The target was an antibiotic biosynthesis monooxygenase from Alphaproteobacteria.

Target sequence: MALLHTAHLRVREEAIEPFRVRLLRHAATSLEREEGCHRFDFSQERSDPTLFLLIEVYADDEALRIHRESAHYLAFRADVQDWVVERHWWFWNDCAPAPQNASGDGVSKEHSGSRIGS

Starting nanobody, numbered sequentially along the chain: DVQLQASGGGSVQAGGSLRLSCVASQNIFSLDLMGWYRQVPGSQRERVALILERVTIYAGSVEGRFTISRDNAKNSIYLQMNNLKPEDSAVYYCRADLTRHYWGQGTQVTVSS

Predicted structure:
Amino acid sequence: MALLHTAHLRVREEAIEPFRVRLLRHAATSLEREEGCHRFDFSQERSDPTLFLLIEVYADDEALRIHRESAHYLAFRADVQDWVVERHWWFWNDCAPAPQNASGDGVSKEHSGSRIGS
Amino acid sequence: DVQLQASGGGSVQAGGSLRLSCVASQNIFSLDLMGWYRQVPGSQRERVALILERVTIYAGSVEGRFTISRDNAKNSIYLQMNNLKPEDSAVYYCRADLTRHYWGQGTQVTVSS
């Protein structure tokens, strides 16, 4: 069953451009190396360039596990560690209209990786 | 707030070994990035080893000599340091993304020739 994952990442003001470039490379790497990564897009908030939205689609829970346990994911996390000041994430079931690669509907639940609000 | 306490430092001759421990005041999240850092007076803190779930990355200068590990049941991470060199002398700190503002006192490692 396909899995939709979204995240909000806030970065330090001085890290906006280097983070954007690094995230673009991470998105490309994930799509290239992971058969089960079907979508990896990101955007910045219209009035706050420090805030990024990530939109990812995985084939199933196993595909998500493969992504999270990959060397390129840890490399990304390590590279951006000092730039990211806040991270929140959610997993979602399918919604209408149906996703192009058969993502399923579901129930969202928020997760937070940071308690330090800066 | 999660607080981390590093311990296990000391003095050792070059070629020796030490094992550092880092205990959290609350549950360590297996999904969160944790690591060991070190600082020599007058220099910036340097990243030594990171762990996320089962995956690890090391600084080039310590790869093959140091091993980071995690024990979720004990809310701890460890740094096994083998074949120590004088340039490994520093104050060592542990850190998680959730506690990046707090470094604590760390633990001193001193390697003599």

All structures and binding effects described here were computed, not measured.

## Variant 1: R54P/L98Y

In the starting design, the initial baseline, binder Arg54 in CDR2 formed a salt bridge with target Glu69 and lay near the like-charged Arg65. Binder Leu98 in CDR3 rested against target Gly113. With R54P/L98Y in place, predicted binding was weaker than for the baseline. No reliable pose emerged. Proline may have distorted CDR2 or tyrosine fitted poorly, but their effects could not be separated.

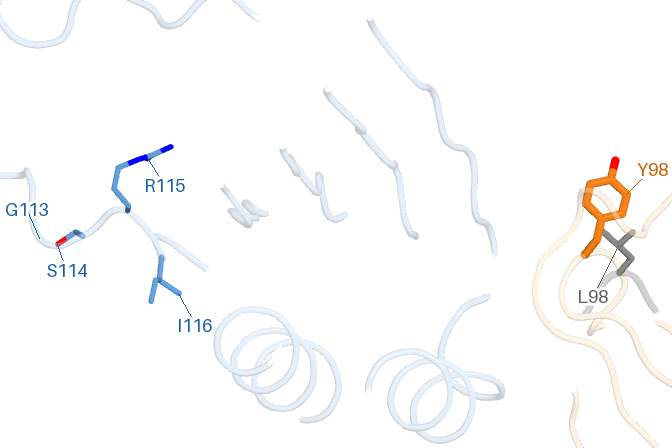
L98Y near target Gly113, Ser114, Arg115 and Ile116, with the old side chain gray, the new one orange and target residues blue. The close-ups each come from a single predicted structure, whose polar contacts are dashed; a bond that most other predictions lack is treated as absent in the text.

## Variant 2: L31I/L33Q

Both substitutions lay in CDR1, where Leu31 had no consistent target contact and Leu33 packed against Arg77 on a target helix. In the presence of L31I/L33Q, modeled binding appeared diminished. The complex was too uncertain to assign contacts. Polar glutamine may have been a poor partner for the aliphatic stem of Arg77, though isoleucine could also have contributed.

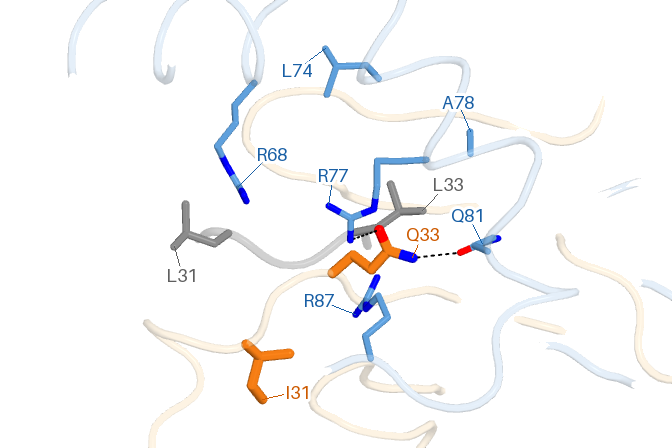
L31I/L33Q with target Arg68, Leu74, Arg77 and Arg87.

## Variant 3: L31V/T56Y

This variant changed Leu31 again, together with CDR2 Thr56, which only grazed target Leu74. Following L31V/T56Y, predicted binding was reduced. No dependable pose was found, and the sparse original contacts did not explain the loss.

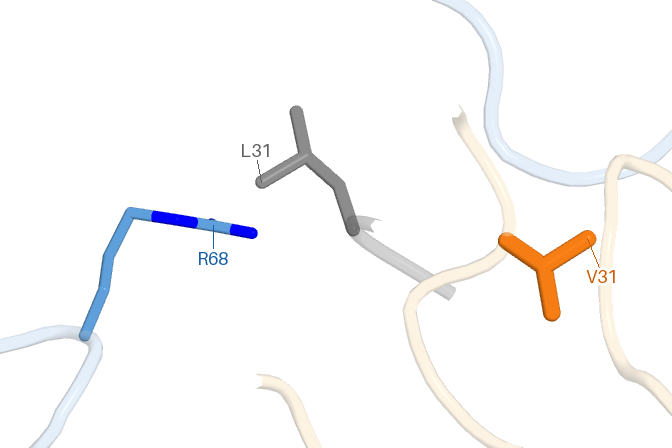
L31V, overlaid on the baseline pose, near target Arg68.

## Variant 4: L33S/T99V

Binder Leu33 lay against target Arg77, while CDR3 Thr99 had no lasting contact. What was modeled here was L33S/T99V, and it appeared to impair binding. The binder's placement became uncertain. Serine probably offered Arg77 too little nonpolar surface, although an effect of valine could not be excluded.

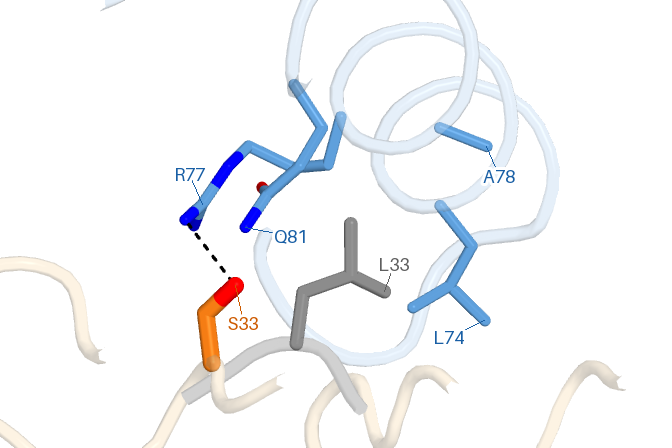
L33S with target Leu74, Arg77, Ala78 and Gln81.

## Variant 5: R54P/I57R

Proline again replaced the binder arginine paired with target Glu69, this time alongside a change at CDR2 Ile57, which packed against target Leu74 and Ala75. With R54P/I57R in place, binding was predicted to be weaker than for the baseline. No convincing pose resulted. A charge on that hydrophobic patch could have been costly, as could the proline.

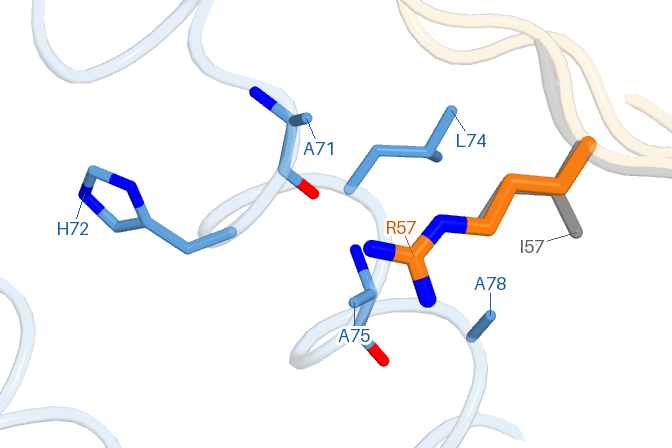
I57R, overlaid on the baseline pose, near target Ala71, Leu74 and Ala75.

## Variant 6: L50F

Binder Leu50 in CDR2 sat against target Ala78. In the presence of L50F, predicted binding appeared diminished. The model settled on no clear arrangement. Alanine lets a partner approach the helix closely, so there may have been no room for a rigid ring.

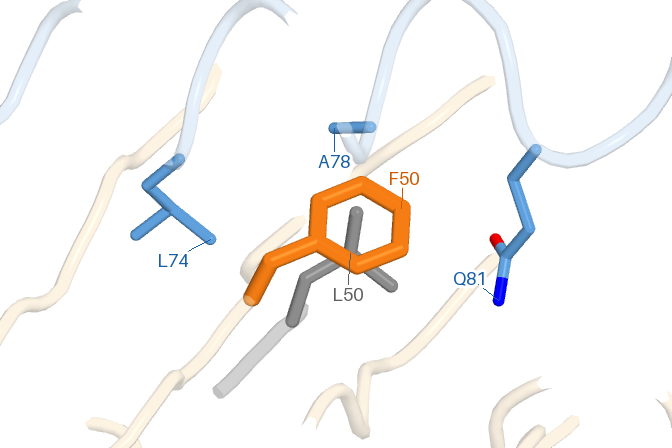
L50F with target Leu74, Ala78 and Gln81.

## Variant 7: L33W/R100L

Besides Leu33, which touched target Arg77, this variant changed CDR3 Arg100. That arginine hydrogen-bonded to the backbone of target Val84 and Val85, packed against Val85 and lay near the like-charged Arg12. Following L33W/R100L, computed binding was reduced. The pose was unresolved. Tryptophan may have crowded the helix, but neither substitution was tested alone.

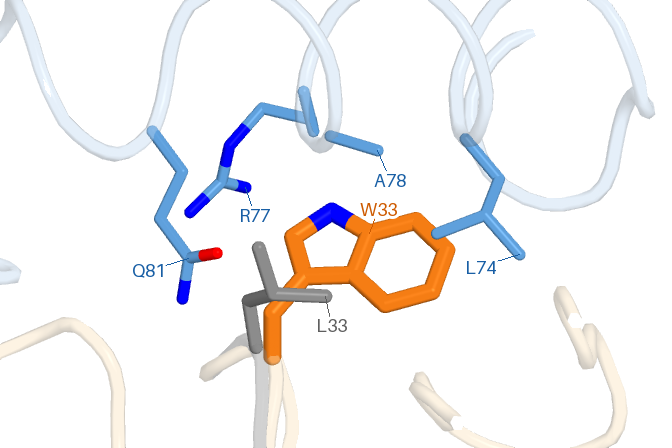
L33W, overlaid on the baseline pose, with target Leu74, Arg77, Ala78 and Gln81.

## Variant 8: L33E

Here the binder leucine against target Arg77 was the only residue changed. L33E, as modeled, appeared to impair binding. Although glutamate can pair with arginine, no credible pose formed. The position seemed to need hydrophobic packing more than an opposite charge.

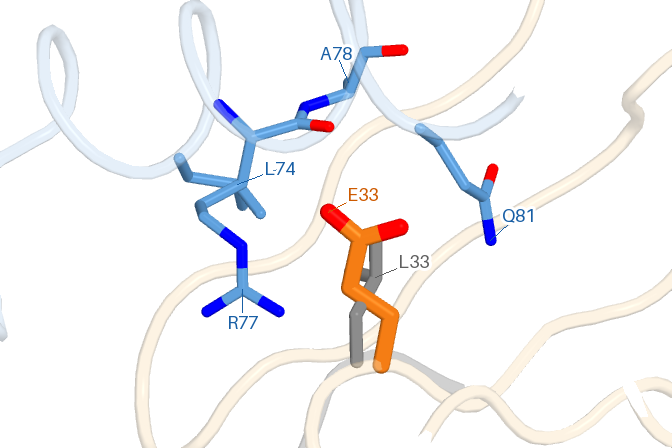
L33E, overlaid on the baseline pose, with target Arg77 and its neighbors Leu74, Ala78 and Gln81.

## Variant 9: R100M

This single substitution removed the binder arginine that bonded to the backbone of target Val84 and Val85. With R100M in place, predicted binding was about the same as for the baseline. Met100 packed against Val84. That contact, and relief of repulsion from target Arg12, may have offset the lost hydrogen bonds. The substitution was not kept.

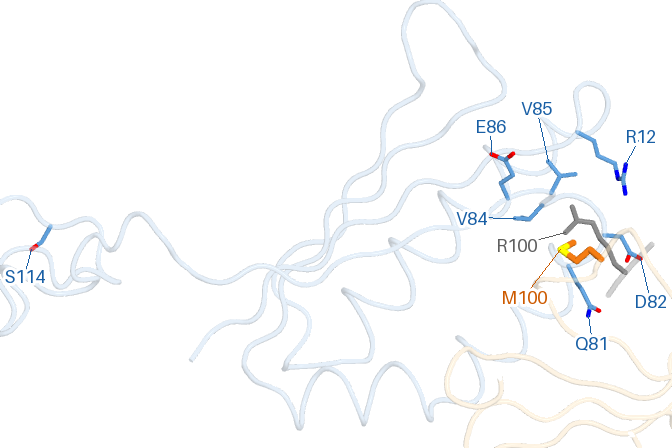
R100M with target Arg12, Val84, Val85 and Glu86.

## Variant 10: R95G

Binder Arg95 in CDR3 formed a salt bridge with target Asp82. In the presence of R95G, computed binding appeared diminished. No trustworthy pose remained. Glycine left no side chain to make any contact in arginine's place and may also have loosened the base of the loop.

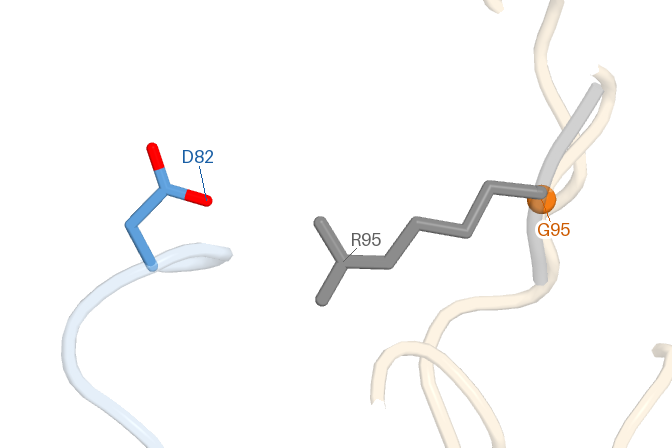
R95G near target Asp82.

## Variant 11: V55F

Binder Val55 in CDR2 nestled against target Glu69 and Leu74. Following V55F, predicted binding was reduced. The complex could not be placed with confidence. The ring was probably too large for a space that suited a compact, branched side chain.

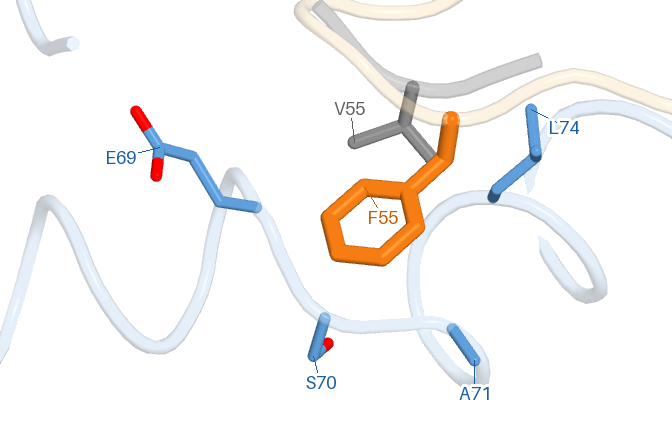
V55F with target Glu69, Ser70, Ala71 and Leu74.

## Variant 12: L33G

This substitution removed the binder side chain that lay along target Arg77. When L33G was modeled, it appeared to impair binding. No well-defined pose was obtained. Lost packing was a likely cause, perhaps compounded by a more flexible backbone.

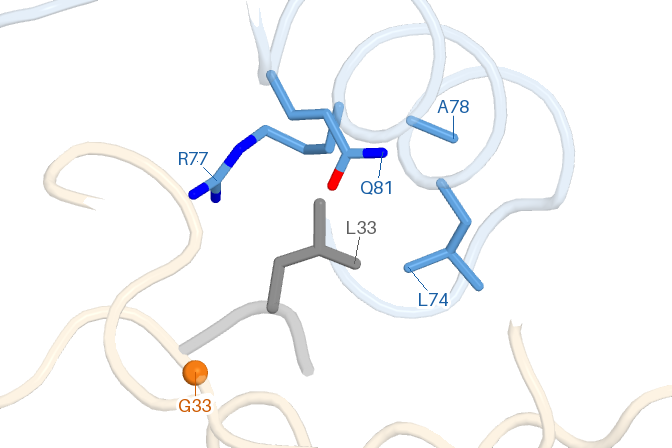
L33G with target Leu74, Arg77, Ala78 and Gln81.

## Variant 13: L52F

Binder Leu52 in CDR2 packed against target Tyr73 and Leu74. With L52F in place, binding was expected to be weaker than for the baseline. The docking was ambiguous. As at positions 50 and 55, phenylalanine kept the hydrophobic character, which pointed to size or shape as the problem.

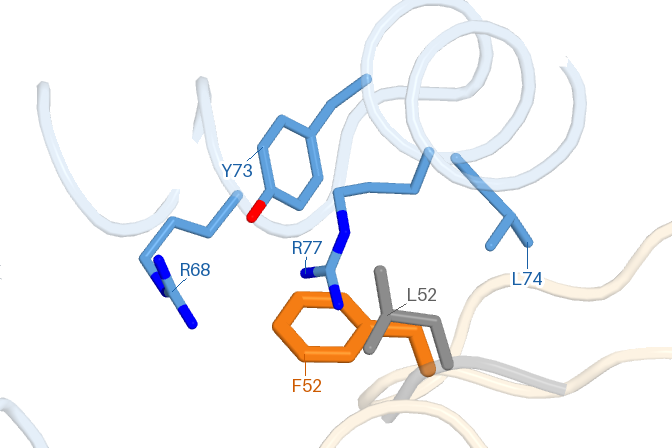
L52F with target Arg68, Tyr73, Leu74 and Arg77.

## Variant 14: E53A

Binder Glu53 in CDR2 formed a salt bridge with target Arg68 but also lay near the like-charged Glu69. In the presence of E53A, modeled binding appeared diminished. No firm pose emerged. Any relief of repulsion apparently failed to make up for losing a long, polar side chain. The starting design remained the baseline.

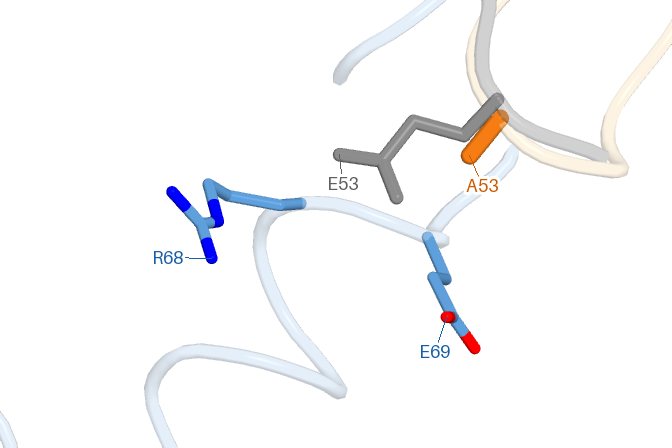
E53A with target Arg68 and Glu69.

## Variant 15: R95Y

Binder Arg95, the partner of target Asp82, was replaced again. Following R95Y, predicted binding was greatly enhanced. Tyr95 hydrogen-bonded to target Gln81, and the pose shifted. Binder Arg47 also gained a hydrogen bond to Gln81, while binder Asp97 and Leu98 gained backbone hydrogen bonds with target Arg77 and Arg87, respectively.

Glycine and tyrosine both gave up the salt bridge, so that pair was evidently dispensable. What seemed to matter was a substantial side chain that could engage Gln81 and help seat CDR3. R95Y was carried forward as the new baseline.

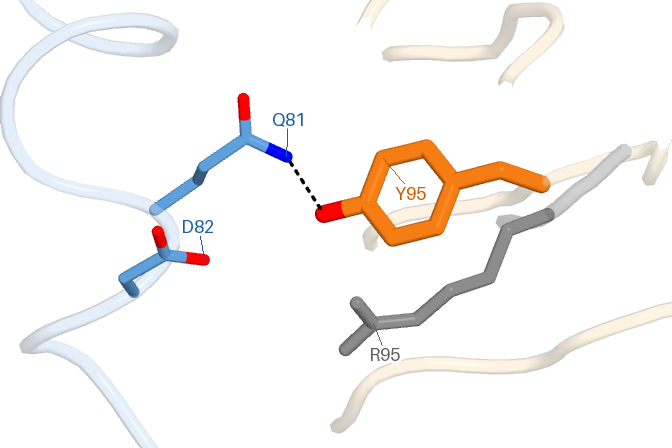
R95Y with target Gln81 and Asp82.

## Variant 16: R54T/V55T

In this baseline, binder Arg54 packed against target Glu69 and formed a salt bridge with it, still close to target Arg65. Binder Val55 touched Glu69 and Leu74. What was modeled was R54T/V55T, and it appeared to enhance binding.

Both threonines hydrogen-bonded to Glu69 through side chain and backbone, and Thr55 retained the packing against Leu74. Binder Leu52 now touched Glu69 too, while binder Glu53 gained a backbone hydrogen bond to it and lost its salt bridge with Arg68. Farther away, Tyr95 packed against target Gln81.

Threonine is close to valine in shape but adds a hydroxyl, and unlike proline it retains a backbone NH. The loop could thus plausibly cradle the carboxylate without bringing a positive charge near Arg65. The individual contributions were unknown, and both substitutions joined the baseline.

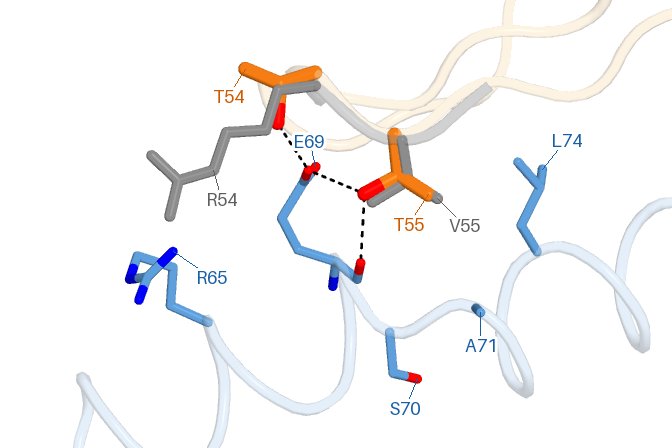
R54T/V55T with target Arg65, Glu69 and Leu74.

## Variant 17: F29N/L98W

Binder Phe29 in CDR1 had no persistent target contact, and Leu98 made a backbone hydrogen bond with target Arg87. With F29N/L98W in place, predicted binding was about the same as for the baseline. Asn29 likewise made no regular contact. Trp98 preserved the backbone bond, which needs no particular side chain, and added packing against target Trp89. The extra contact brought no evident net gain, and neither substitution was kept.

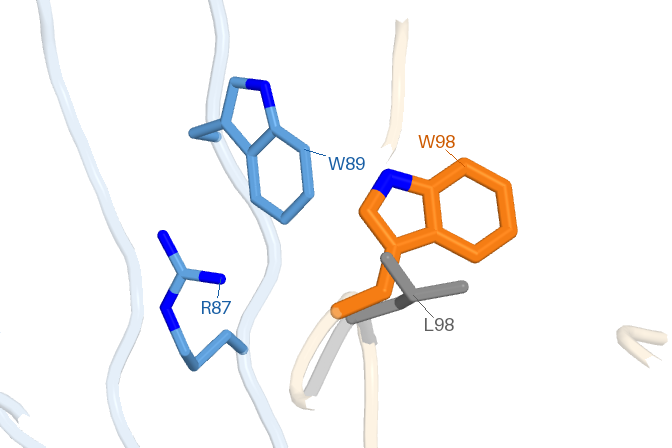
L98W with target Arg87 and Trp89.

## Variant 18: L31P/D97W

Binder Leu31 now just brushed target Arg68. Asp97 in CDR3 formed a salt bridge with target Arg77 and backbone hydrogen bonds with Arg77 and Arg87. In the presence of L31P/D97W, computed binding appeared enhanced.

Pro31 had no stable target contact. Trp97 kept only the backbone bond to Arg77 but packed against target Arg77, Gln81, Val84 and Arg87. A broad indole can cover valine and the stems of long polar side chains, which may have outweighed the salt bridge. Proline could also have helped by stiffening CDR1, so the credit remained undivided. Both were carried forward.

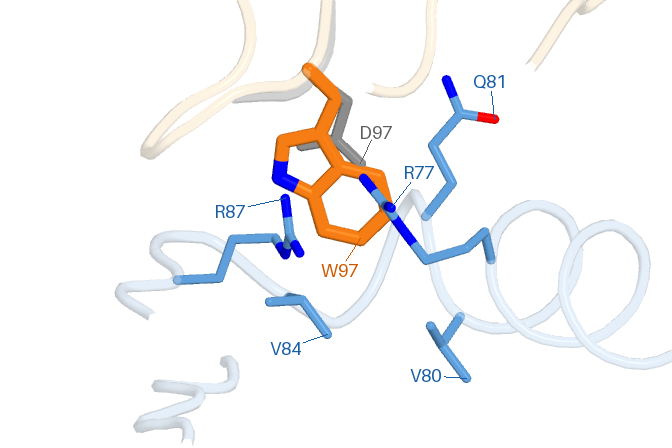
D97W with target Arg77, Val80, Gln81, Val84 and Arg87.

## Variant 19: L33A

Binder Leu33 still packed against target Arg77. Following L33A, predicted binding was sharply reduced. Ala33 scarcely reached Arg77, and the losses spread into CDR2: Leu50 no longer packed against target Ala78, and Leu52 and Glu53 lost their contacts with target Glu69. Leu33 therefore seemed to support the neighboring loop's fit as well as its own contact. The baseline was retained.

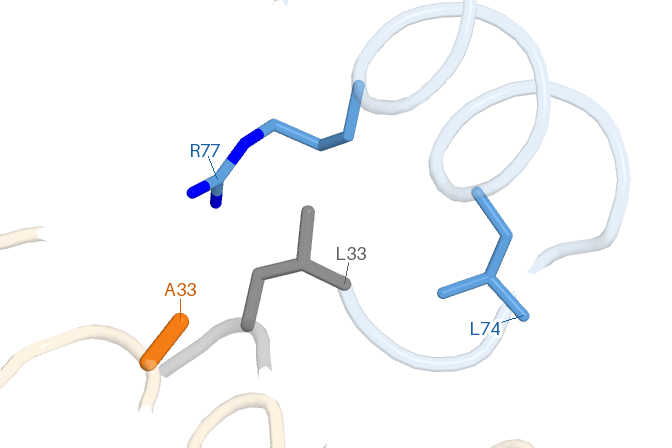
L33A with target Leu74 and Arg77.

## The resulting design and the target's preferences

The best design was variant 18, carrying L31P/R54T/V55T/R95Y/D97W. Its predicted binding was far stronger than that of the starting nanobody, and its interface was modeled with confidence.

Final sequence: DVQLQASGGGSVQAGGSLRLSCVASQNIFSPDLMGWYRQVPGSQRERVALILETTTIYAGSVEGRFTISRDNAKNSIYLQMNNLKPEDSAVYYCYAWLTRHYWGQGTQVTVSS

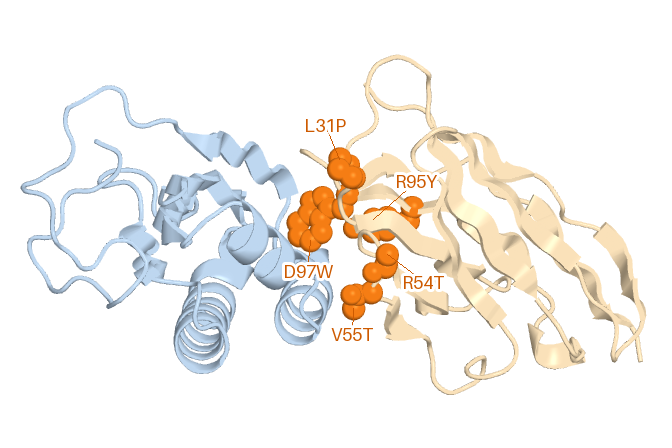
The whole final complex, with the target pale blue, the binder pale orange and the side chains that differ from the start as orange spheres.

Along the target's helical face, the predictions favored aliphatic binder side chains: Leu33 against Arg77, Leu50 against Ala78, Leu52 against Tyr73 and Leu74, and Ile57 against Leu74. Target Glu69 was best served by small hydroxyl-bearing residues and free backbone NH groups, as binder Thr54 and Thr55 supplied together.

Around target Gln81, the predictions favored aromatic residues that pack or hydrogen-bond. Binder Tyr95, the clearest single gain, worked there with framework Tyr37 and CDR3 His101, while Trp97 reached from Arg77 to Arg87. Binder residues 98 and 99 held the target strand at Arg87 through their backbone, and positions 98 and 100 tolerated some side-chain change.

The predictions argued against replacing Leu33, placing phenylalanine at 50, 52 or 55, and stripping the side chain from 53 or 95. Proline at 54 was also suspect, though tested only in pairs. Salt bridges were not worth preserving for their own sake, since every predicted improvement exchanged one for closer packing or hydrogen bonds.